Scientist: The target is peptide methionine sulfoxide reductase MsrA: MENAILALGCFWGPEIKFGEVKGIMKTEVGYCGGNNKVTNYKEVCTGKTNHAEVVKLDFDPQIISYEQILEFFFKIHDPTTLNSQGPDFGTQYRSEIFCLDKNQKRIAEKVREKIKKNFSKKIVTNISLSKNYCPAEEYHQQYLKKR

The starting binder is: SQLALAQQQLGPIIPAFDRLLRARGLEAARRRLAEIARELADAGESAERLLRVIRRLRREIREFRRTARTAKETEDADAMLDKLDFYEDLIRAE

Predicted starting complex, target first:
Amino acid sequence: MENAILALGCFWGPEIKFGEVKGIMKTEVGYCGGNNKVTNYKEVCTGKTNHAEVVKLDFDPQIISYEQILEFFFKIHDPTTLNSQGPDFGTQYRSEIFCLDKNQKRIAEKVREKIKKNFSKKIVTNISLSKNYCPAEEYHQQYLKKR
Amino acid sequence: SQLALAQQQLGPIIPAFDRLLRARGLEAARRRLAEIARELADAGESAERLLRVIRRLRREIREFRRTARTAKETEDADAMLDKLDFYEDLIRAE
Repeated sequence: MENAILALGCFWGPEIKFGEVKGIMKTEVGYCGGNNKVTNYKEVCTGKTNHAEVVKLDFDPQIISYEQILEFFFKIHDPTTLNSQGPDFGTQYRSEIFCLDKNQKRIAEKVREKIKKNFSKKIVTNISLSKNYCPAEEYHQQYLKKR
Repeated sequence: SQLALAQQQLGPIIPAFDRLLRARGLEAARRRLAEIARELADAGESAERLLRVIRRLRREIREFRRTARTAKETEDADAMLDKLDFYEDLIRAE
């Protein structure tokens, strides 16, 4: 079982989409990349923490690879819109891959380079080492299924 | 407070939706949105007024969605509607 942490806009839709992928065993929405280890939705909404909204994935590498997860990540959102996704503007809605180790970083850089041919605009997805992941409030978890 | 959060987070929906309306040249809808923006500015932390703002926004966004010309327009409308449902729930839980 391995983990991936991905920012691709408001985390409600992506959690559902990743949860439908064979080999993704668990999803959790949260915050990552910001200045503090413990945070909440209200603080993140201010833009002052530098946290992004993320989906954390537990996946079985015998069923789906990290590379395949990143290919799906780039397929399901617009990676060319700086600090925004669709109607949502703010640094919390940025496109970013939060890598857990150097191997994930190497794979992420390879995939980002490979998918450039699929877009006419510049890919703005950040690739960084994971920092200060914090689970979001329970009412955010699986929000679109529970409503 | 959840009312303060809802009031704060309804604000950004206004310019996001106005951008969609402007791209389509829907000027009557843009004028109605401006009225809704003034209502939001005047609502403060009043649950009744914030719920009225949400109801008016939802109606306008649903009409836009009904006439959406692209998958992106539909997805953006749905994202905004999901946010309105969330903030309505927060207000009603107060």

Colleague: All structures and effects here come from comparing computed models, not from measurements.

Scientist: Does the binder with D76F and D82N hold the target more tightly or more loosely than the starting design?

Colleague: More loosely, by prediction. F76 lies against the target's G86 and P87, as the aspartate does. N82 still touches the target's W12, but gives up the contact with L144 and the salt bridge to R147. Losing that charge pair may hurt, though this step cannot separate the substitutions. The starting design remains the incumbent, our best so far.

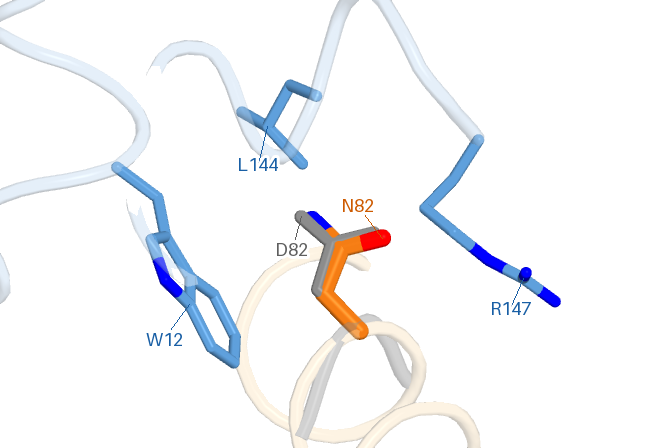
D82N beside target W12, L144 and R147, with the old side chain gray, the new one orange and target residues blue. In every panel, a dashed line is a polar contact in that particular model; only those that persist from model to model count as bonds in the text.

Scientist: Is M80W likely to make the binder stickier?

Colleague: No, it is predicted to be less sticky. Either side chain rests on P87 in a target loop, but with tryptophan, A16 in the binder's first helix loses its own contact with that proline. The bulky ring may keep the two from sharing it.

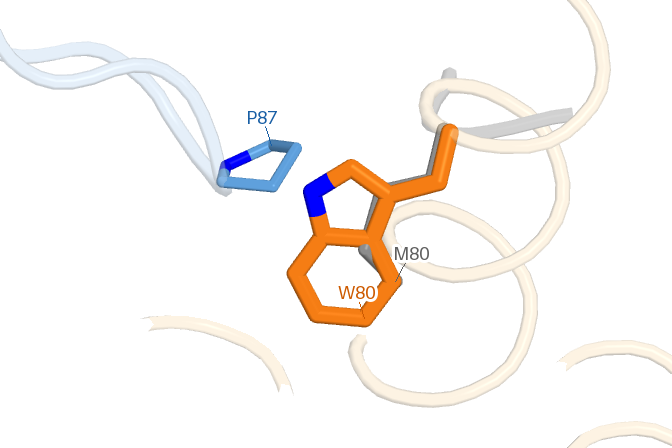
M80W beside target P87.

Scientist: Say we put in L5Q. Gain, loss or no real change in binding?

Colleague: A predicted loss. The binder's L5 lies against the target's Y41 and K42, while glutamine keeps only K42. A polar amide is probably a poorer partner for the tyrosine ring.

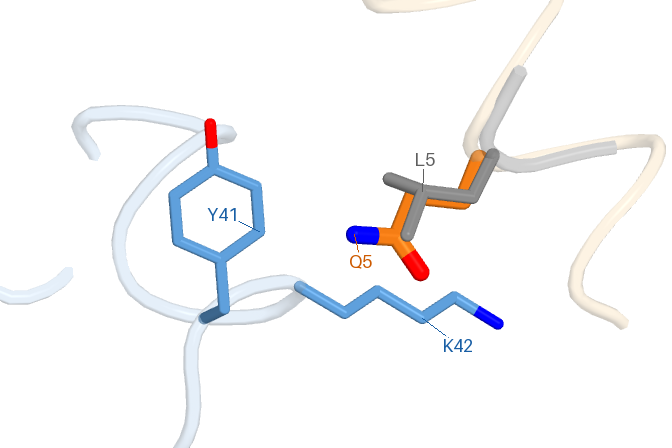
L5Q beside target Y41 and K42.

Scientist: Tell me whether F86Y affects binding.

Colleague: It seems to: modelled binding weakens. F86, in the binder's fourth helix, nestles among the target's W12, Y41, Y139, H140 and Y143. Tyrosine keeps those neighbours, but the backbone hydrogen bond to Y143 goes, and the binder's L5 loses touch with target Y41. Accommodating a hydroxyl in this aromatic pocket may shift the binder.

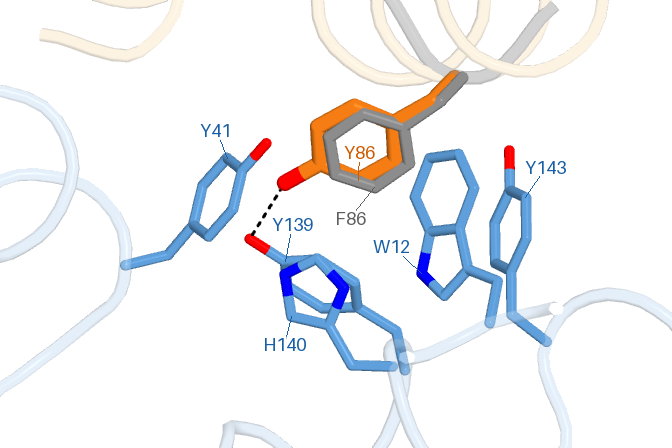
F86Y among target W12, Y41, Y139, H140 and Y143.

Scientist: Could K83I with Y87A cost the binder some grip?

Colleague: Yes, the predicted grip loosens greatly. In the incumbent, K83 lies against the target's W12, forms a salt bridge with D88 and hydrogen-bonds to Y93. The binder's Y87 touches and hydrogen-bonds to target Y41. Neither new side chain can make such polar links, but the variant cannot be placed reliably, so its contacts are unknown.

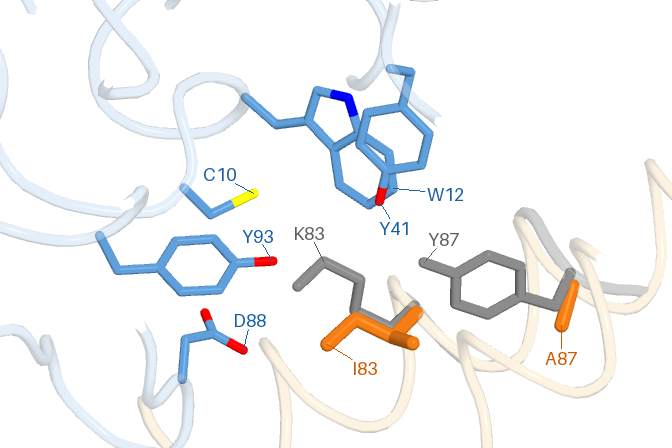
K83I and Y87A laid onto the earlier design's pose, near target W12, Y41, D88 and Y93.

Scientist: Would R19L with A79F bind more tightly or more loosely than the incumbent?

Colleague: Far more loosely, the prediction says, and no dependable arrangement emerges. The incumbent's R19 leans on target F89, and its small A79 sits against target P87. A phenyl ring might crowd that loop, or leucine might serve F89 poorly; this step cannot tell which.

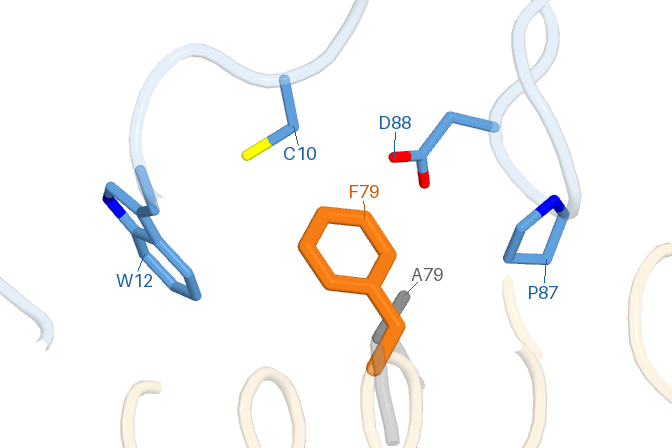
A79F near target C10, W12, P87 and D88.

Scientist: Is K83I alone likely to make the binder stickier?

Colleague: No, it is expected to be far less sticky, again with no trustworthy placement. So this substitution is damaging even with the binder's Y87 intact. Lysine probably suits the site because its carbon chain can lie along target W12 while its charged tip reaches D88 and Y93. Isoleucine is shorter and has no polar tip.

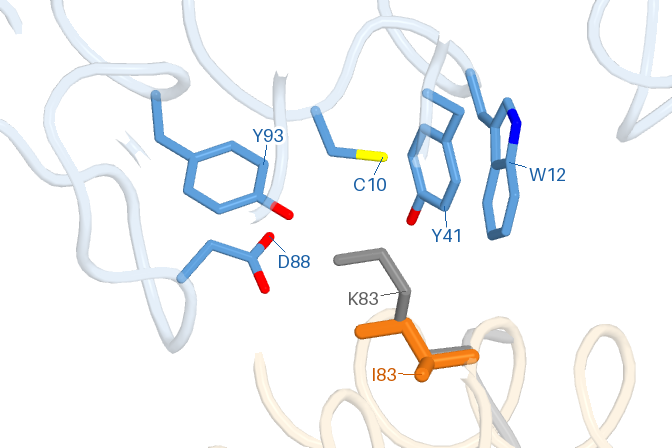
K83I laid onto the earlier design's pose, near target W12, D88 and Y93.

Scientist: Suppose we make D76F by itself. Gain, loss or no real change?

Colleague: A loss in computed binding. Both side chains meet the target's G86 and P87, so the contacts don't explain it. Since D76F hurts alone, the earlier paired loss cannot simply be blamed on D82N.

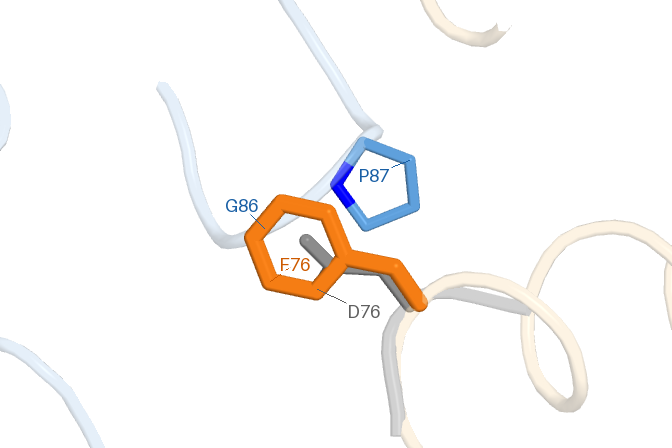
D76F beside target G86 and P87.

Scientist: Does D76I with F86W affect binding?

Colleague: It appears to: predicted binding weakens sharply, and the binder's position becomes uncertain. The incumbent's D76 borders target G86 and P87, while its F86 occupies the aromatic pocket. Tryptophan may be too large there, but neither substitution is isolated.

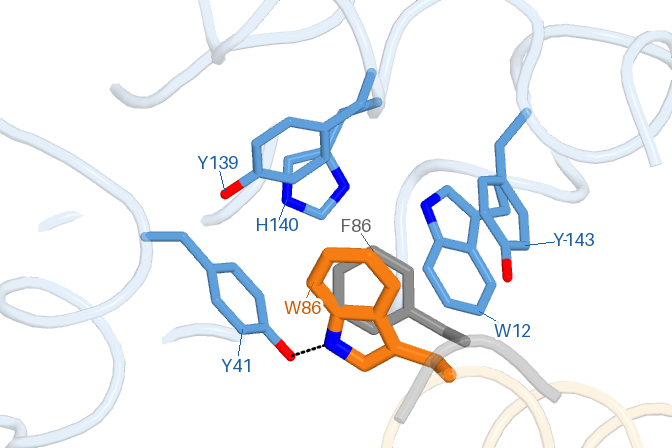
F86W among target W12, Y41, Y139, H140 and Y143.

Scientist: Could L5V cost some grip?

Colleague: Yes, the modelled grip loosens. Like glutamine, valine keeps target K42 and loses Y41. Being hydrophobic is apparently not enough here; the side chain also seems to need reach.

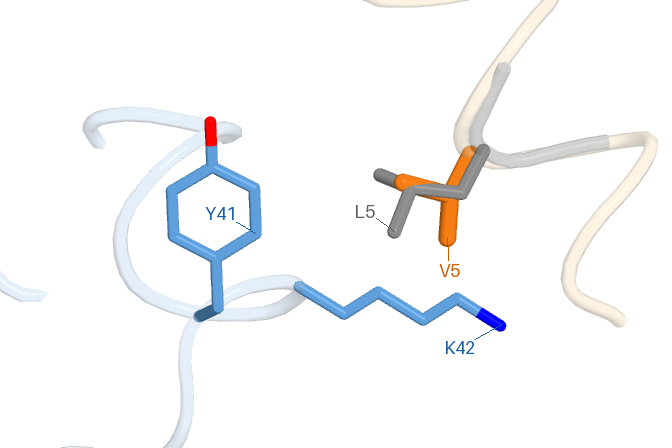
L5V beside target Y41 and K42.

Scientist: With R19W and K83M, is binding tighter or looser?

Colleague: Much looser in the prediction, with no reliable complex to inspect. Methionine resembles lysine in shape but cannot replace its salt bridge to target D88, which fits the idea that the charged tip matters. Tryptophan also replaces the arginine that meets target F89, however, so either change could contribute.

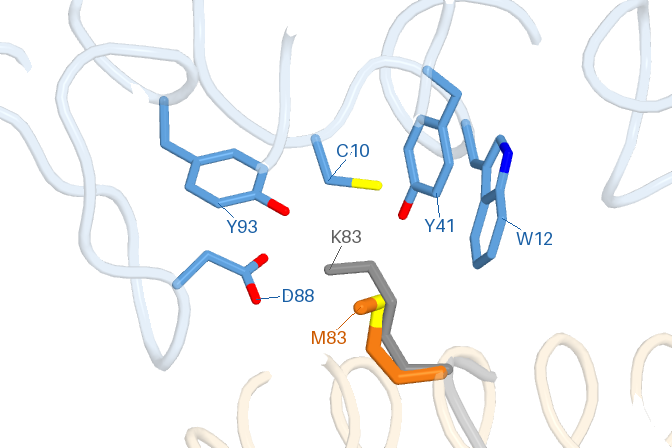
K83M laid onto the earlier design's pose, near target W12, D88 and Y93.

Scientist: Is L5F likely to make the binder stickier?

Colleague: Yes, it is predicted to be stickier, and this variant becomes the incumbent. Phenylalanine keeps the target's Y41 and K42 and also touches C45. Its broad nonpolar ring plausibly covers this stretch of target helix better than leucine, whereas glutamine is too polar and valine too short.

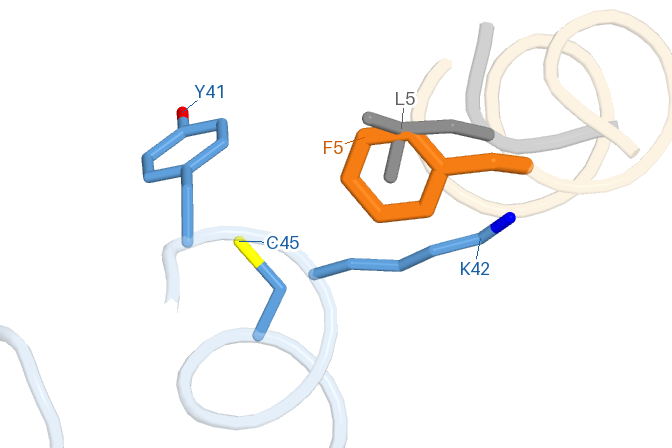
L5F beside target Y41, K42 and C45.

Scientist: Say we add Q9K to that incumbent. Gain, loss or no real change?

Colleague: A large predicted loss. Lysine touches target C45 just as glutamine does, but elsewhere the binder's Y87 loses its hydrogen bond to target Y41. The longer, charged side chain may disturb the neighbouring fit, though the contacts hardly explain so large a drop.

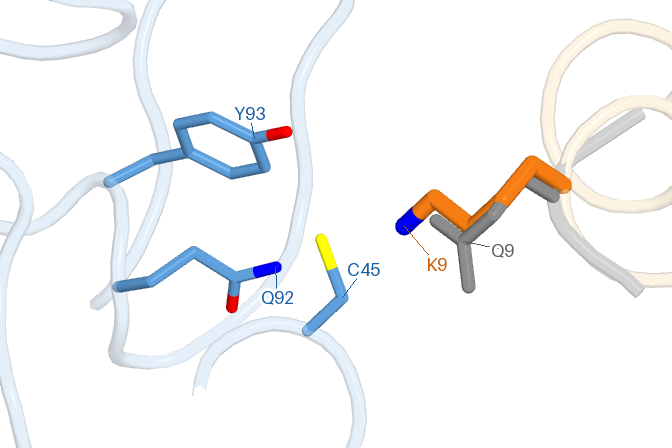
Q9K near target C45, Q92 and Y93.

Scientist: Tell me whether I91V affects binding.

Colleague: It doesn't appear to; computed binding is about the same. Neither residue at this spot in the binder's fourth helix makes lasting contact with the target, which probably explains why trimming it matters little. The incumbent keeps I91.

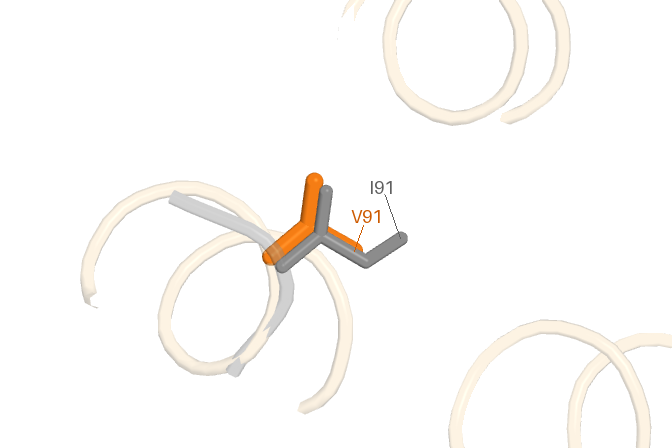
I91V, with no target residue close enough to be drawn.

Scientist: Could K83W with F86W cost the binder some grip?

Colleague: Yes, a great deal of its predicted grip, and the variant has no convincing placement. Tryptophan at binder position 83 cannot pair charges with target D88, and at 86 it brings extra bulk to the aromatic pocket. Every variant replacing K83 fares badly, but this step cannot apportion the blame.

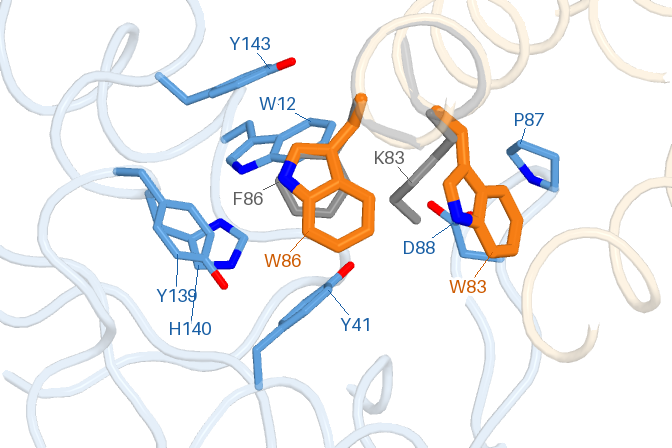
K83W and F86W laid onto the earlier design's pose, near target W12, Y41, D88 and Y143.

Scientist: Does F5L with A47P bind more tightly or more loosely than the incumbent?

Colleague: More loosely, as modelled, so F5 stays. That agrees with the earlier preference for phenylalanine, yet leucine here touches the same target residues, Y41, K42 and C45. Merely reaching C45 may therefore not be the ring's advantage. Binder position 47 has no persistent target contact either way, although proline could strain the third helix and contribute to the loss.

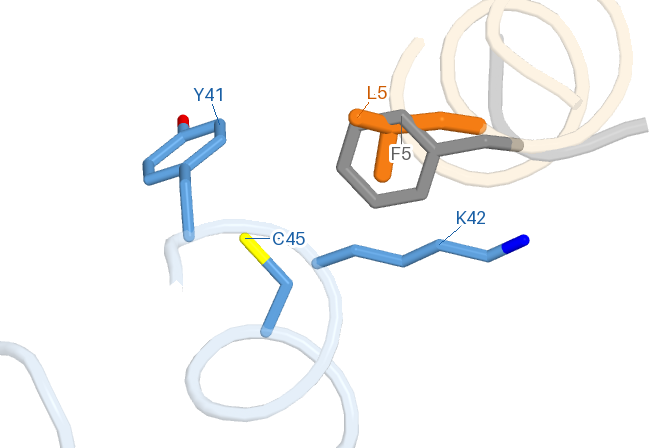
F5L beside target Y41, K42 and C45.

Scientist: Is P12K with P15A likely to make the binder stickier?

Colleague: Yes, stickier by prediction, and both substitutions join the incumbent. Neither proline steadily engages the target. K12 now hydrogen-bonds to the backbone of target C45, while A15 makes no lasting contact. The new bond may help, and removing prolines, which interrupt helical hydrogen bonding, may steady the binder's first helix. Neither substitution can be credited alone.

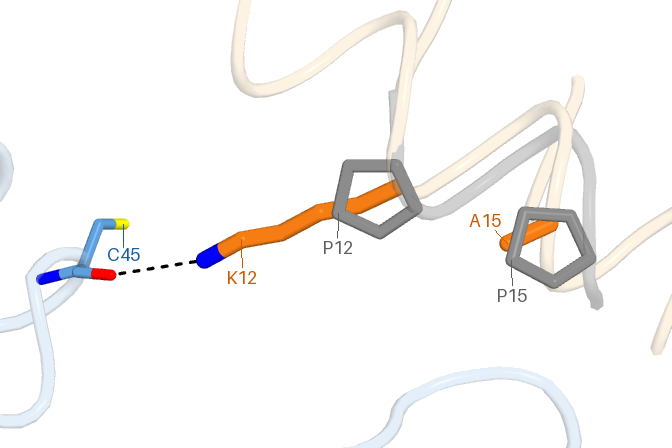
P12K and P15A with target C45.

Scientist: Which design comes out best overall?

Colleague: The one carrying L5F, P12K and P15A. It is predicted to bind far better than the start, with a confidently modelled interface. Its sequence is: SQLAFAQQQLGKIIAAFDRLLRARGLEAARRRLAEIARELADAGESAERLLRVIRRLRREIREFRRTARTAKETEDADAMLDKLDFYEDLIRAE

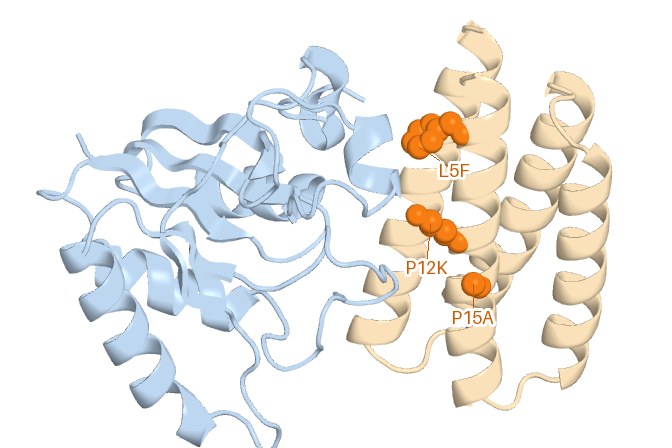
The whole final complex, with the target pale blue, the binder pale orange and the side chains changed by L5F, P12K and P15A as orange spheres.

Scientist: So what does this target want from a binder?

Colleague: On the binder's fourth helix, the predictions favor lysine at 83, spanning target W12, D88 and Y93, and phenylalanine at 86 in the aromatic pocket. Around them, the best design keeps its acidic D82 and D85 paired with target R147 and its Y87 hydrogen-bonded to target Y41, though their individual worth is untested.

On the first helix, they favor a large nonpolar side chain at 5, with phenylalanine the best tried, and glutamine over lysine at 9. Lysine at 12 together with alanine at 15 is preferred to the prolines. The binder's A16, D76, A79 and M80 gather around target P87, and its R19 meets target F89.

The predictions argue against putting bulky aromatics around that target loop, most clearly at binder positions 76 and 80. They also disfavor a short or polar residue at 5, an added hydroxyl at 86 and, especially, trading the lysine at 83 for a hydrophobic side chain.